User: The target is an archaeal ArnR1-like winged helix-turn-helix domain-containing protein.

Target sequence: MIFVRARGEDGNESGTSKDEPIRRRSSLEIAADMLEAARKGARKTSIMYRANLSHALLQSYLGVLVGEELLNRSGEPERFHLSEKGSKLLRHLQELKRLERAYNRKLELINELLPPNR

Starting minibinder: PPPRPRASIFFVLFLKFLIAQVDDPEMAEYYFEEFMSAVESTPFDDDDEEERRRVRRYLRLFRLVQ

Co-folded model of the target and the binder:
Amino acid sequence: MIFVRARGEDGNESGTSKDEPIRRRSSLEIAADMLEAARKGARKTSIMYRANLSHALLQSYLGVLVGEELLNRSGEPERFHLSEKGSKLLRHLQELKRLERAYNRKLELINELLPPNR
Amino acid sequence: PPPRPRASIFFVLFLKFLIAQVDDPEMAEYYFEEFMSAVESTPFDDDDEEERRRVRRYLRLFRLVQ
């Protein structure tokens, strides 16, 4: 699908500037929030609420996470649980977020040494 | 109003790359190449700066992970 929506799939893009007041989450952050919400088992609506998703976004991301076996469904009523792969991925996503923040901090420091405007 | 978006091809391919990188470096290479192919074959409008920024971010993330 070439069609990409700013709000949904990566509507929470992390900004590279510390001065931005509100940020939309990237798709990776959305996935991490959903995996986190499911750490102890969660119903679909709990994931939607805790990850702050519309129903359409929930269905799209949940389809990917279940299809990649990062979440497992079980039980009645249906609950979603992290798989072993899902737990590993969540840790990697958290580490990636830390690396990206550190990178952005270095850029901000460089920009302060090189004043932005004339 | 614009239609509700689905997960983009870039997100799906990057996620598959991350998953494979842990257990299967040959598949990780395959998903990276598929990502790059999708970038090359995606026609961005001249005014689609947000999409270009999104792709640049994925390219940066590939470098940070490796």

Reply: All structures and binding effects discussed here are computed, not measured.

User: What happens on changing the binder's arginine 54 to histidine and tyrosine 58 to tryptophan?

Reply: The pair is disfavored by the calculation, so the starting design remains the reference. There, Arg54 has no stable partner and Tyr58 rests against target Leu28. The variant cannot be placed reliably, leaving the cause unclear.

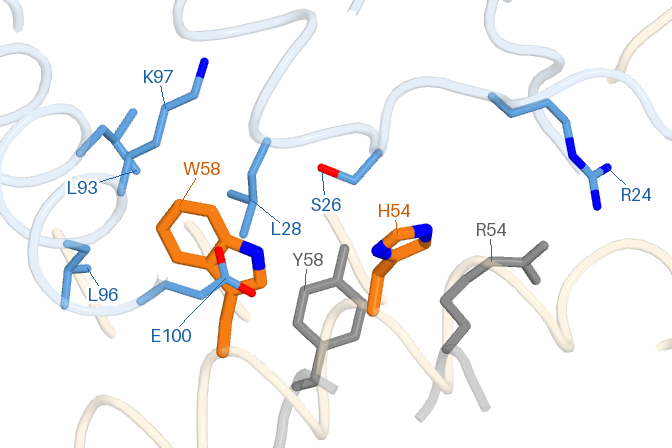
Tyrosine 58 to tryptophan and arginine 54 to histidine near target Ser26 and Leu28, with old side chains gray, new ones orange and target residues blue. Each close-up shows one of several predicted models, with close polar atoms joined by dashes; the text counts only contacts that most of the models share.

User: And lysine 16 to arginine with arginine 54 to glutamate?

Reply: This is predicted to boost binding and becomes the reference. Arg16 preserves lysine's salt bridge to target Glu68, while Glu54 accepts a hydrogen bond from the target's Ser27 backbone, which an arginine side chain cannot do. The binder shifts, adding backbone hydrogen bonds to target Tyr61 and bringing its Phe11 against target Val64. Either substitution could be responsible.

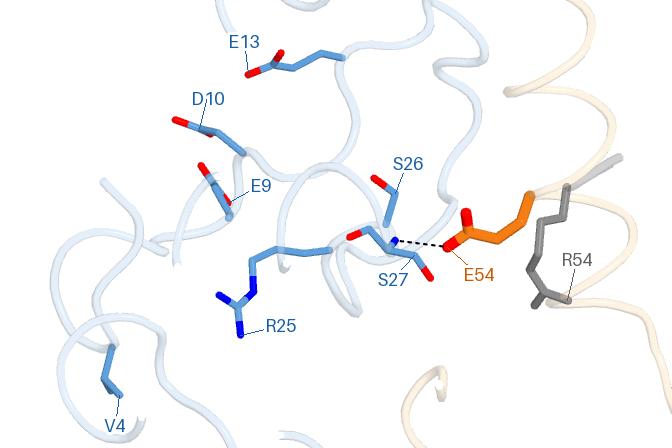
Arginine 54 to glutamate, beside target Arg25, Ser26 and Ser27.

User: What about arginine 57 to histidine?

Reply: The calculation favors it, and His57 joins the reference. Arg57 hydrogen-bonds to target Ser26 and forms a salt bridge with Glu100. Histidine instead hydrogen-bonds to Glu100 and to the backbone of target Ile2 and Phe3, nestling against the latter two. Its compact polar ring may fit this spot better.

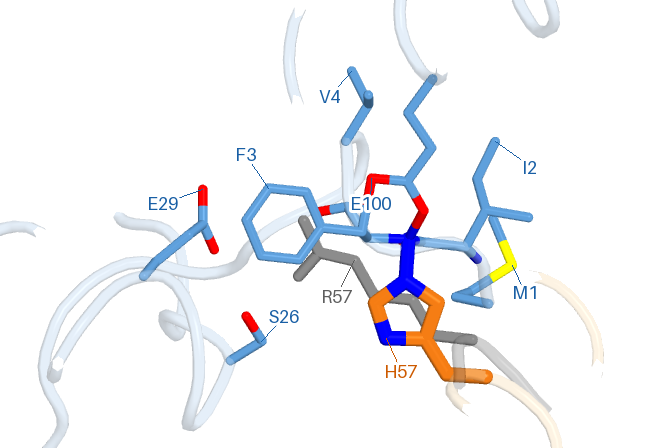
Arginine 57 to histidine, with target Ile2, Phe3, Ser26 and Glu100.

User: Proline 3 to serine plus phenylalanine 11 to glycine?

Reply: Binding is predicted to diminish sharply. Pro3 makes no lasting contact, but Phe11 sits among target Ser27, Leu28, Ala31, Tyr61 and Val64. Losing that ring is the likelier cause, though the variant yields no dependable structure.

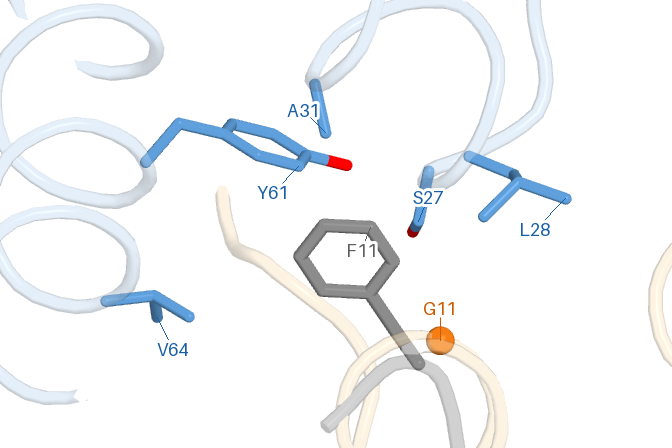
Phenylalanine 11 to glycine, among target Leu28, Ala31, Tyr61 and Val64.

User: How does tyrosine 58 to tryptophan fare with leucine 61 to valine?

Reply: It is strongly disfavored. Trp58 retains target Leu28 and adds Ser27, but the shorter Val61 keeps only target Leu96, losing Phe3. Binder Phe14 also leaves Leu96, and His57 loses its hydrogen bond to target Glu100. Together, these size changes may spoil the fit of the binder's third helix.

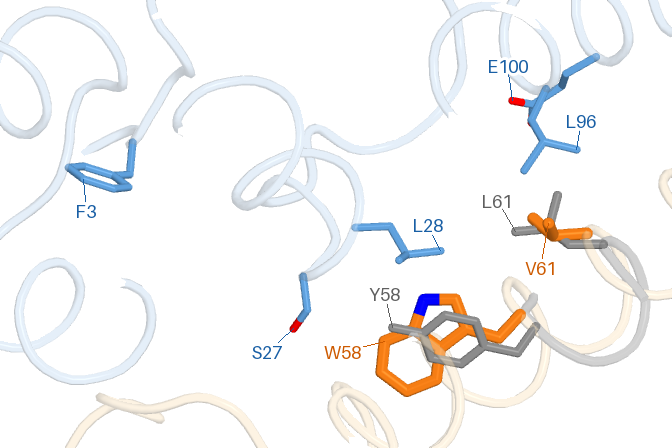
Leucine 61 to valine and tyrosine 58 to tryptophan, near target Phe3, Leu28 and Leu96.

User: Phenylalanine 14 to tyrosine and leucine 64 to isoleucine?

Reply: Predicted binding is essentially unchanged, so the reference stands. Phe14 touches target Leu28 and Leu96, Tyr14 only Leu28. Ile64 keeps target Glu100 and Tyr103 and adds Leu99, perhaps offsetting the loss.

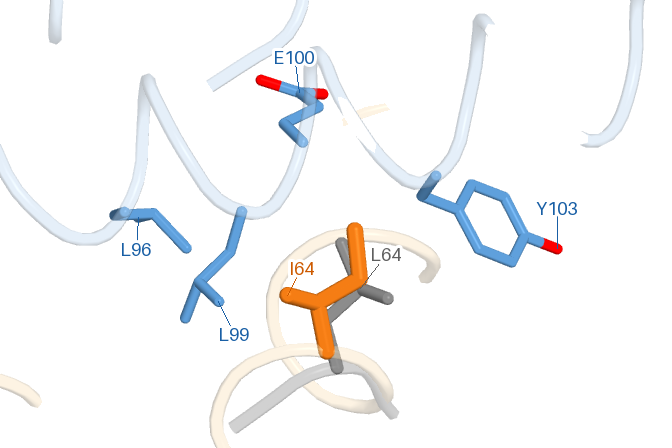
Leucine 64 to isoleucine, alongside target Leu99, Glu100 and Tyr103.

User: What of proline 1 to leucine with arginine 16 to glutamate?

Reply: The calculation heavily disfavors them. Position 1 has no consistent contact either way. At position 16, the salt bridge gives way to a negative charge beside target Glu68, and the binder moves. Repulsion is a plausible explanation.

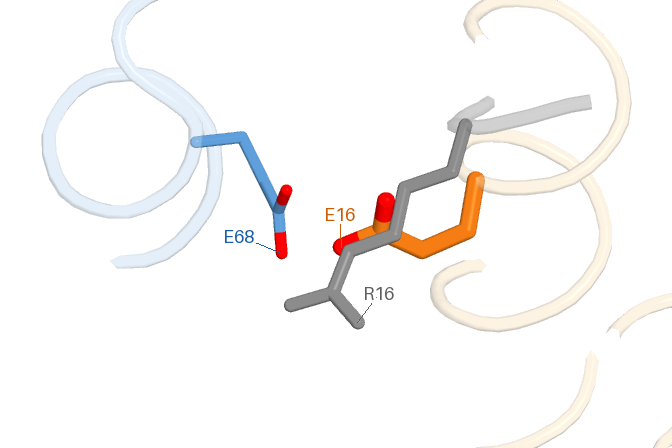
Arginine 16 to glutamate, next to target Glu68.

User: And proline 3 to serine alone?

Reply: The prediction is neutral, and Pro3 stays. Neither residue engages the target from this loop, which further implicates Gly11 in the earlier pairing.

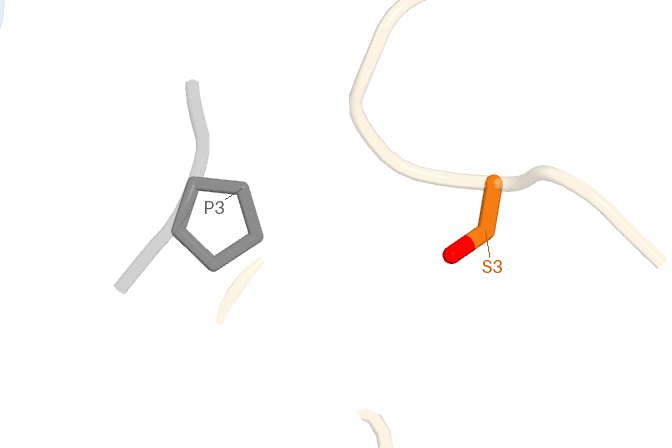
Proline 3 to serine, with the old binder overlaid on the new pose and no target residue near enough to draw.

User: Leucine 15 to alanine together with glutamate 50 to arginine?

Reply: This variant is favored and becomes the reference. Ala15 still touches target Leu89, while Arg50 gives up glutamate's salt bridge to target Arg24. The binder resettles: its Ala7 leaves target Ser60 and Tyr61, its Phe11 trades target Ser27 for Leu65 and Leu70, and its Val12 meets target Glu68. The smaller alanine may let the ring settle among hydrophobic residues, although neither substitution is tested alone.

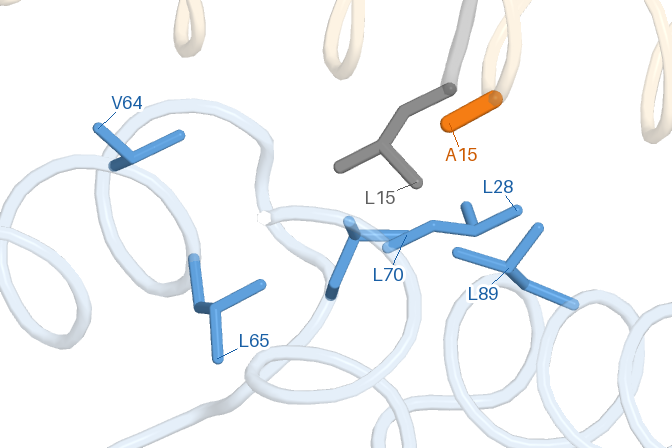
Leucine 15 to alanine, with target Leu65, Leu70 and Leu89.

User: How about isoleucine 19 to valine and valine 22 to aspartate?

Reply: They leave predicted binding about level and are not kept. Val19, like isoleucine, contacts target Lys85 and Leu89. Where Val22 grazes target His92, Asp22 hydrogen-bonds to it and forms a salt bridge with Arg91. Binder Leu18 replaces Leu61 against target Leu96. The new polar contacts may merely repay the cost of shedding water.

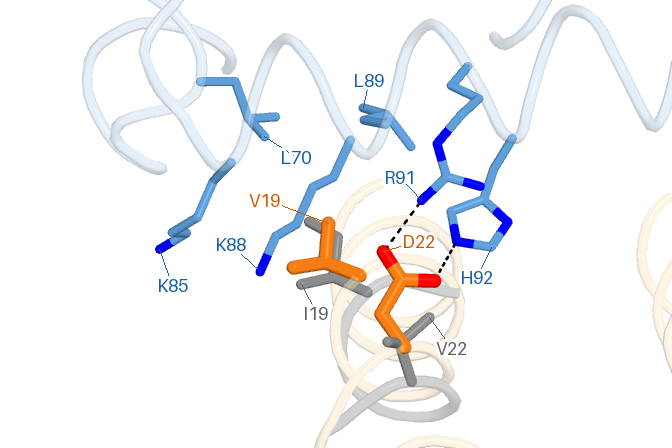
Isoleucine 19 to valine and valine 22 to aspartate, near target Lys85, Leu89, Arg91 and His92.

User: Alanine 7 to lysine?

Reply: That is predicted to diminish binding greatly. Ala7 just brushes target Ser27, whereas Lys7 lies against target Phe3. This exchange hardly explains the drop, though a long, charged side chain may be difficult to accommodate here.

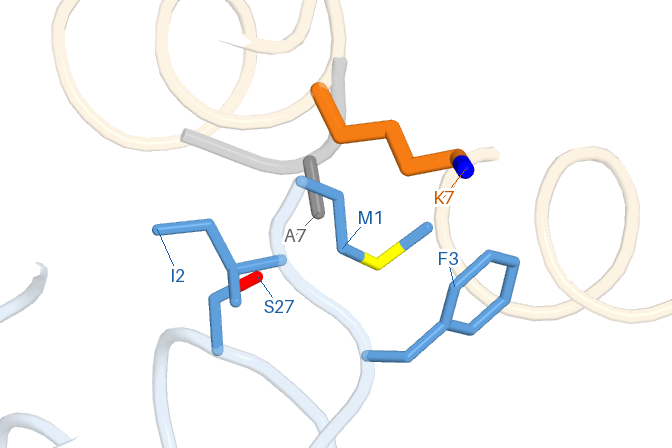
Alanine 7 to lysine, by target Phe3 and Ser27.

User: What does leucine 59 to threonine do?

Reply: It is strongly disfavored. Neither residue holds a target contact, so there is no direct explanation, yet the binder shifts. Threonine, more polar and less suited to helices, might disturb the binder's own fold.

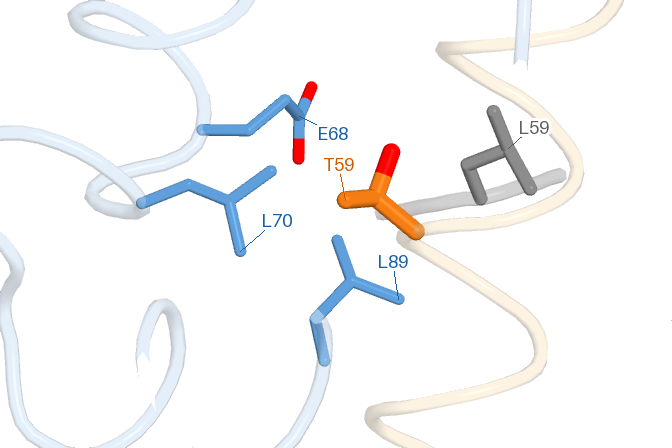
Leucine 59 to threonine, with the old binder overlaid on the new pose and target Glu68, Leu70 and Leu89 drawn.

User: Phenylalanine 11 to histidine with glutamate 54 to glutamine?

Reply: Predicted binding diminishes steeply. In the reference, Phe11 occupies a hydrophobic patch, and Glu54 hydrogen-bonds to both backbone and side chain of target Ser27. No trustworthy arrangement emerges for the variant, but a polar ring and an uncharged hydrogen-bond acceptor could both cost something.

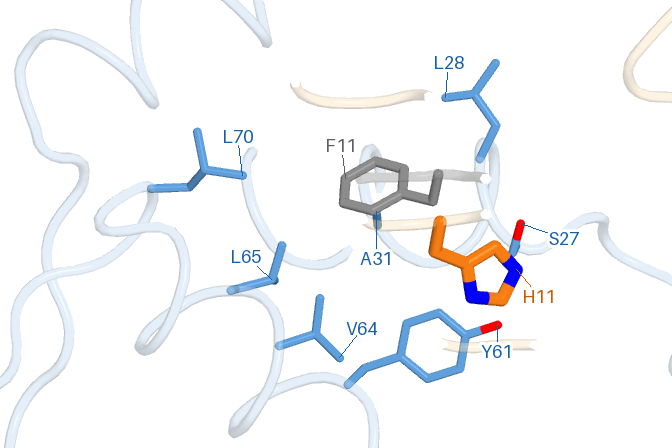
Phenylalanine 11 to histidine, with the variant overlaid on the earlier pose near target Leu28, Val64 and Leu65.

User: And phenylalanine 14 to tyrosine with tyrosine 58 to asparagine?

Reply: The calculation disfavors this by a wide margin. Both original rings lean on target Leu28, and the variant's placement is uncertain. Since Tyr14 is tolerated in an earlier pairing, suspicion falls on small, polar Asn58.

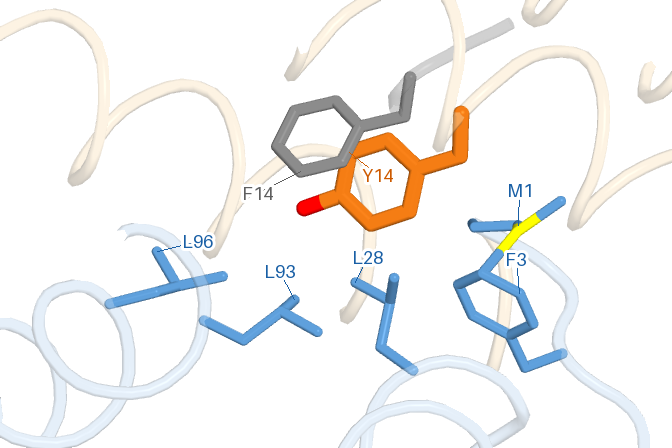
Phenylalanine 14 to tyrosine, near target Leu28 and Leu96.

User: Phenylalanine 11 to leucine?

Reply: This alone is predicted to diminish binding severely. Phe11 contacts target Leu28, Ala31, Val64, Leu65, Leu70 and Leu89, whereas the leucine variant finds no convincing placement. Hydrophobicity seems insufficient without the ring's size and flat shape.

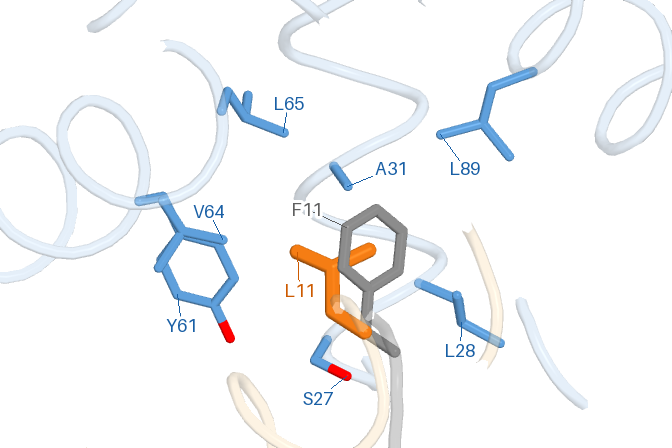
Phenylalanine 11 to leucine, amid target Leu28, Ala31, Val64, Leu65 and Leu89.

User: What about glutamate 54 to lysine and leucine 64 to isoleucine?

Reply: The pair is heavily disfavored. Lys54 exchanges the hydrogen bonds to target Ser27 for salt bridges with target Glu29 and Glu100. The binder shifts and its Glu51 takes over at Ser27, but position 64 loses target Glu100 and Tyr103, and binder Leu61 and Val65 leave target Leu96. The new charge pairs may draw the helix away from its packing.

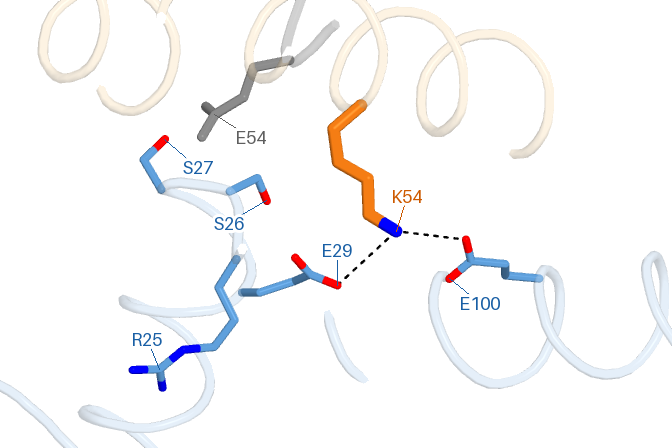
Glutamate 54 to lysine, with target Ser27, Glu29 and Glu100.

User: Which design comes out best, and what does this target want?

Reply: The best carries Ala15, Arg16, Arg50, Glu54 and His57, and is predicted to bind far better than the start: PPPRPRASIFFVLFARFLIAQVDDPEMAEYYFEEFMSAVESTPFDDDDERERREVRHYLRLFRLVQ

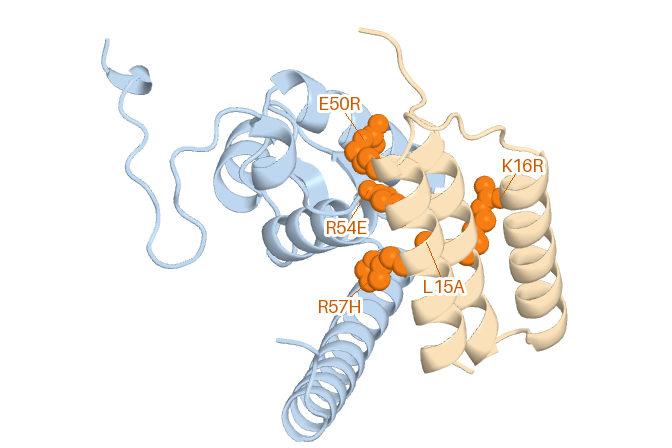
The whole final complex, with the target pale blue, the binder pale orange and substituted side chains as orange spheres.

The predictions favor a hydrophobic face across two binder helices. On the first, phenylalanine at 11 fills the patch around target Leu28, Val64 and Leu65, Phe14 spans target Leu28 and Leu96, and Ala15, Leu18 and Ile19 cover target Leu89. On the third, Tyr58 meets target Leu28, while Leu61 and Val65 meet Leu96.

Around that face, the calculation prefers a positive residue at 16 for target Glu68, glutamate at 54 for target Ser27, and histidine at 57 for target Glu100. It disfavors lysine at 7, threonine at 59, and the variants that replace Phe11 or Tyr58 or reverse the charge of Arg16 or Glu54. Extra salt bridges do not by themselves ensure better predicted binding, especially when hydrophobic packing is lost.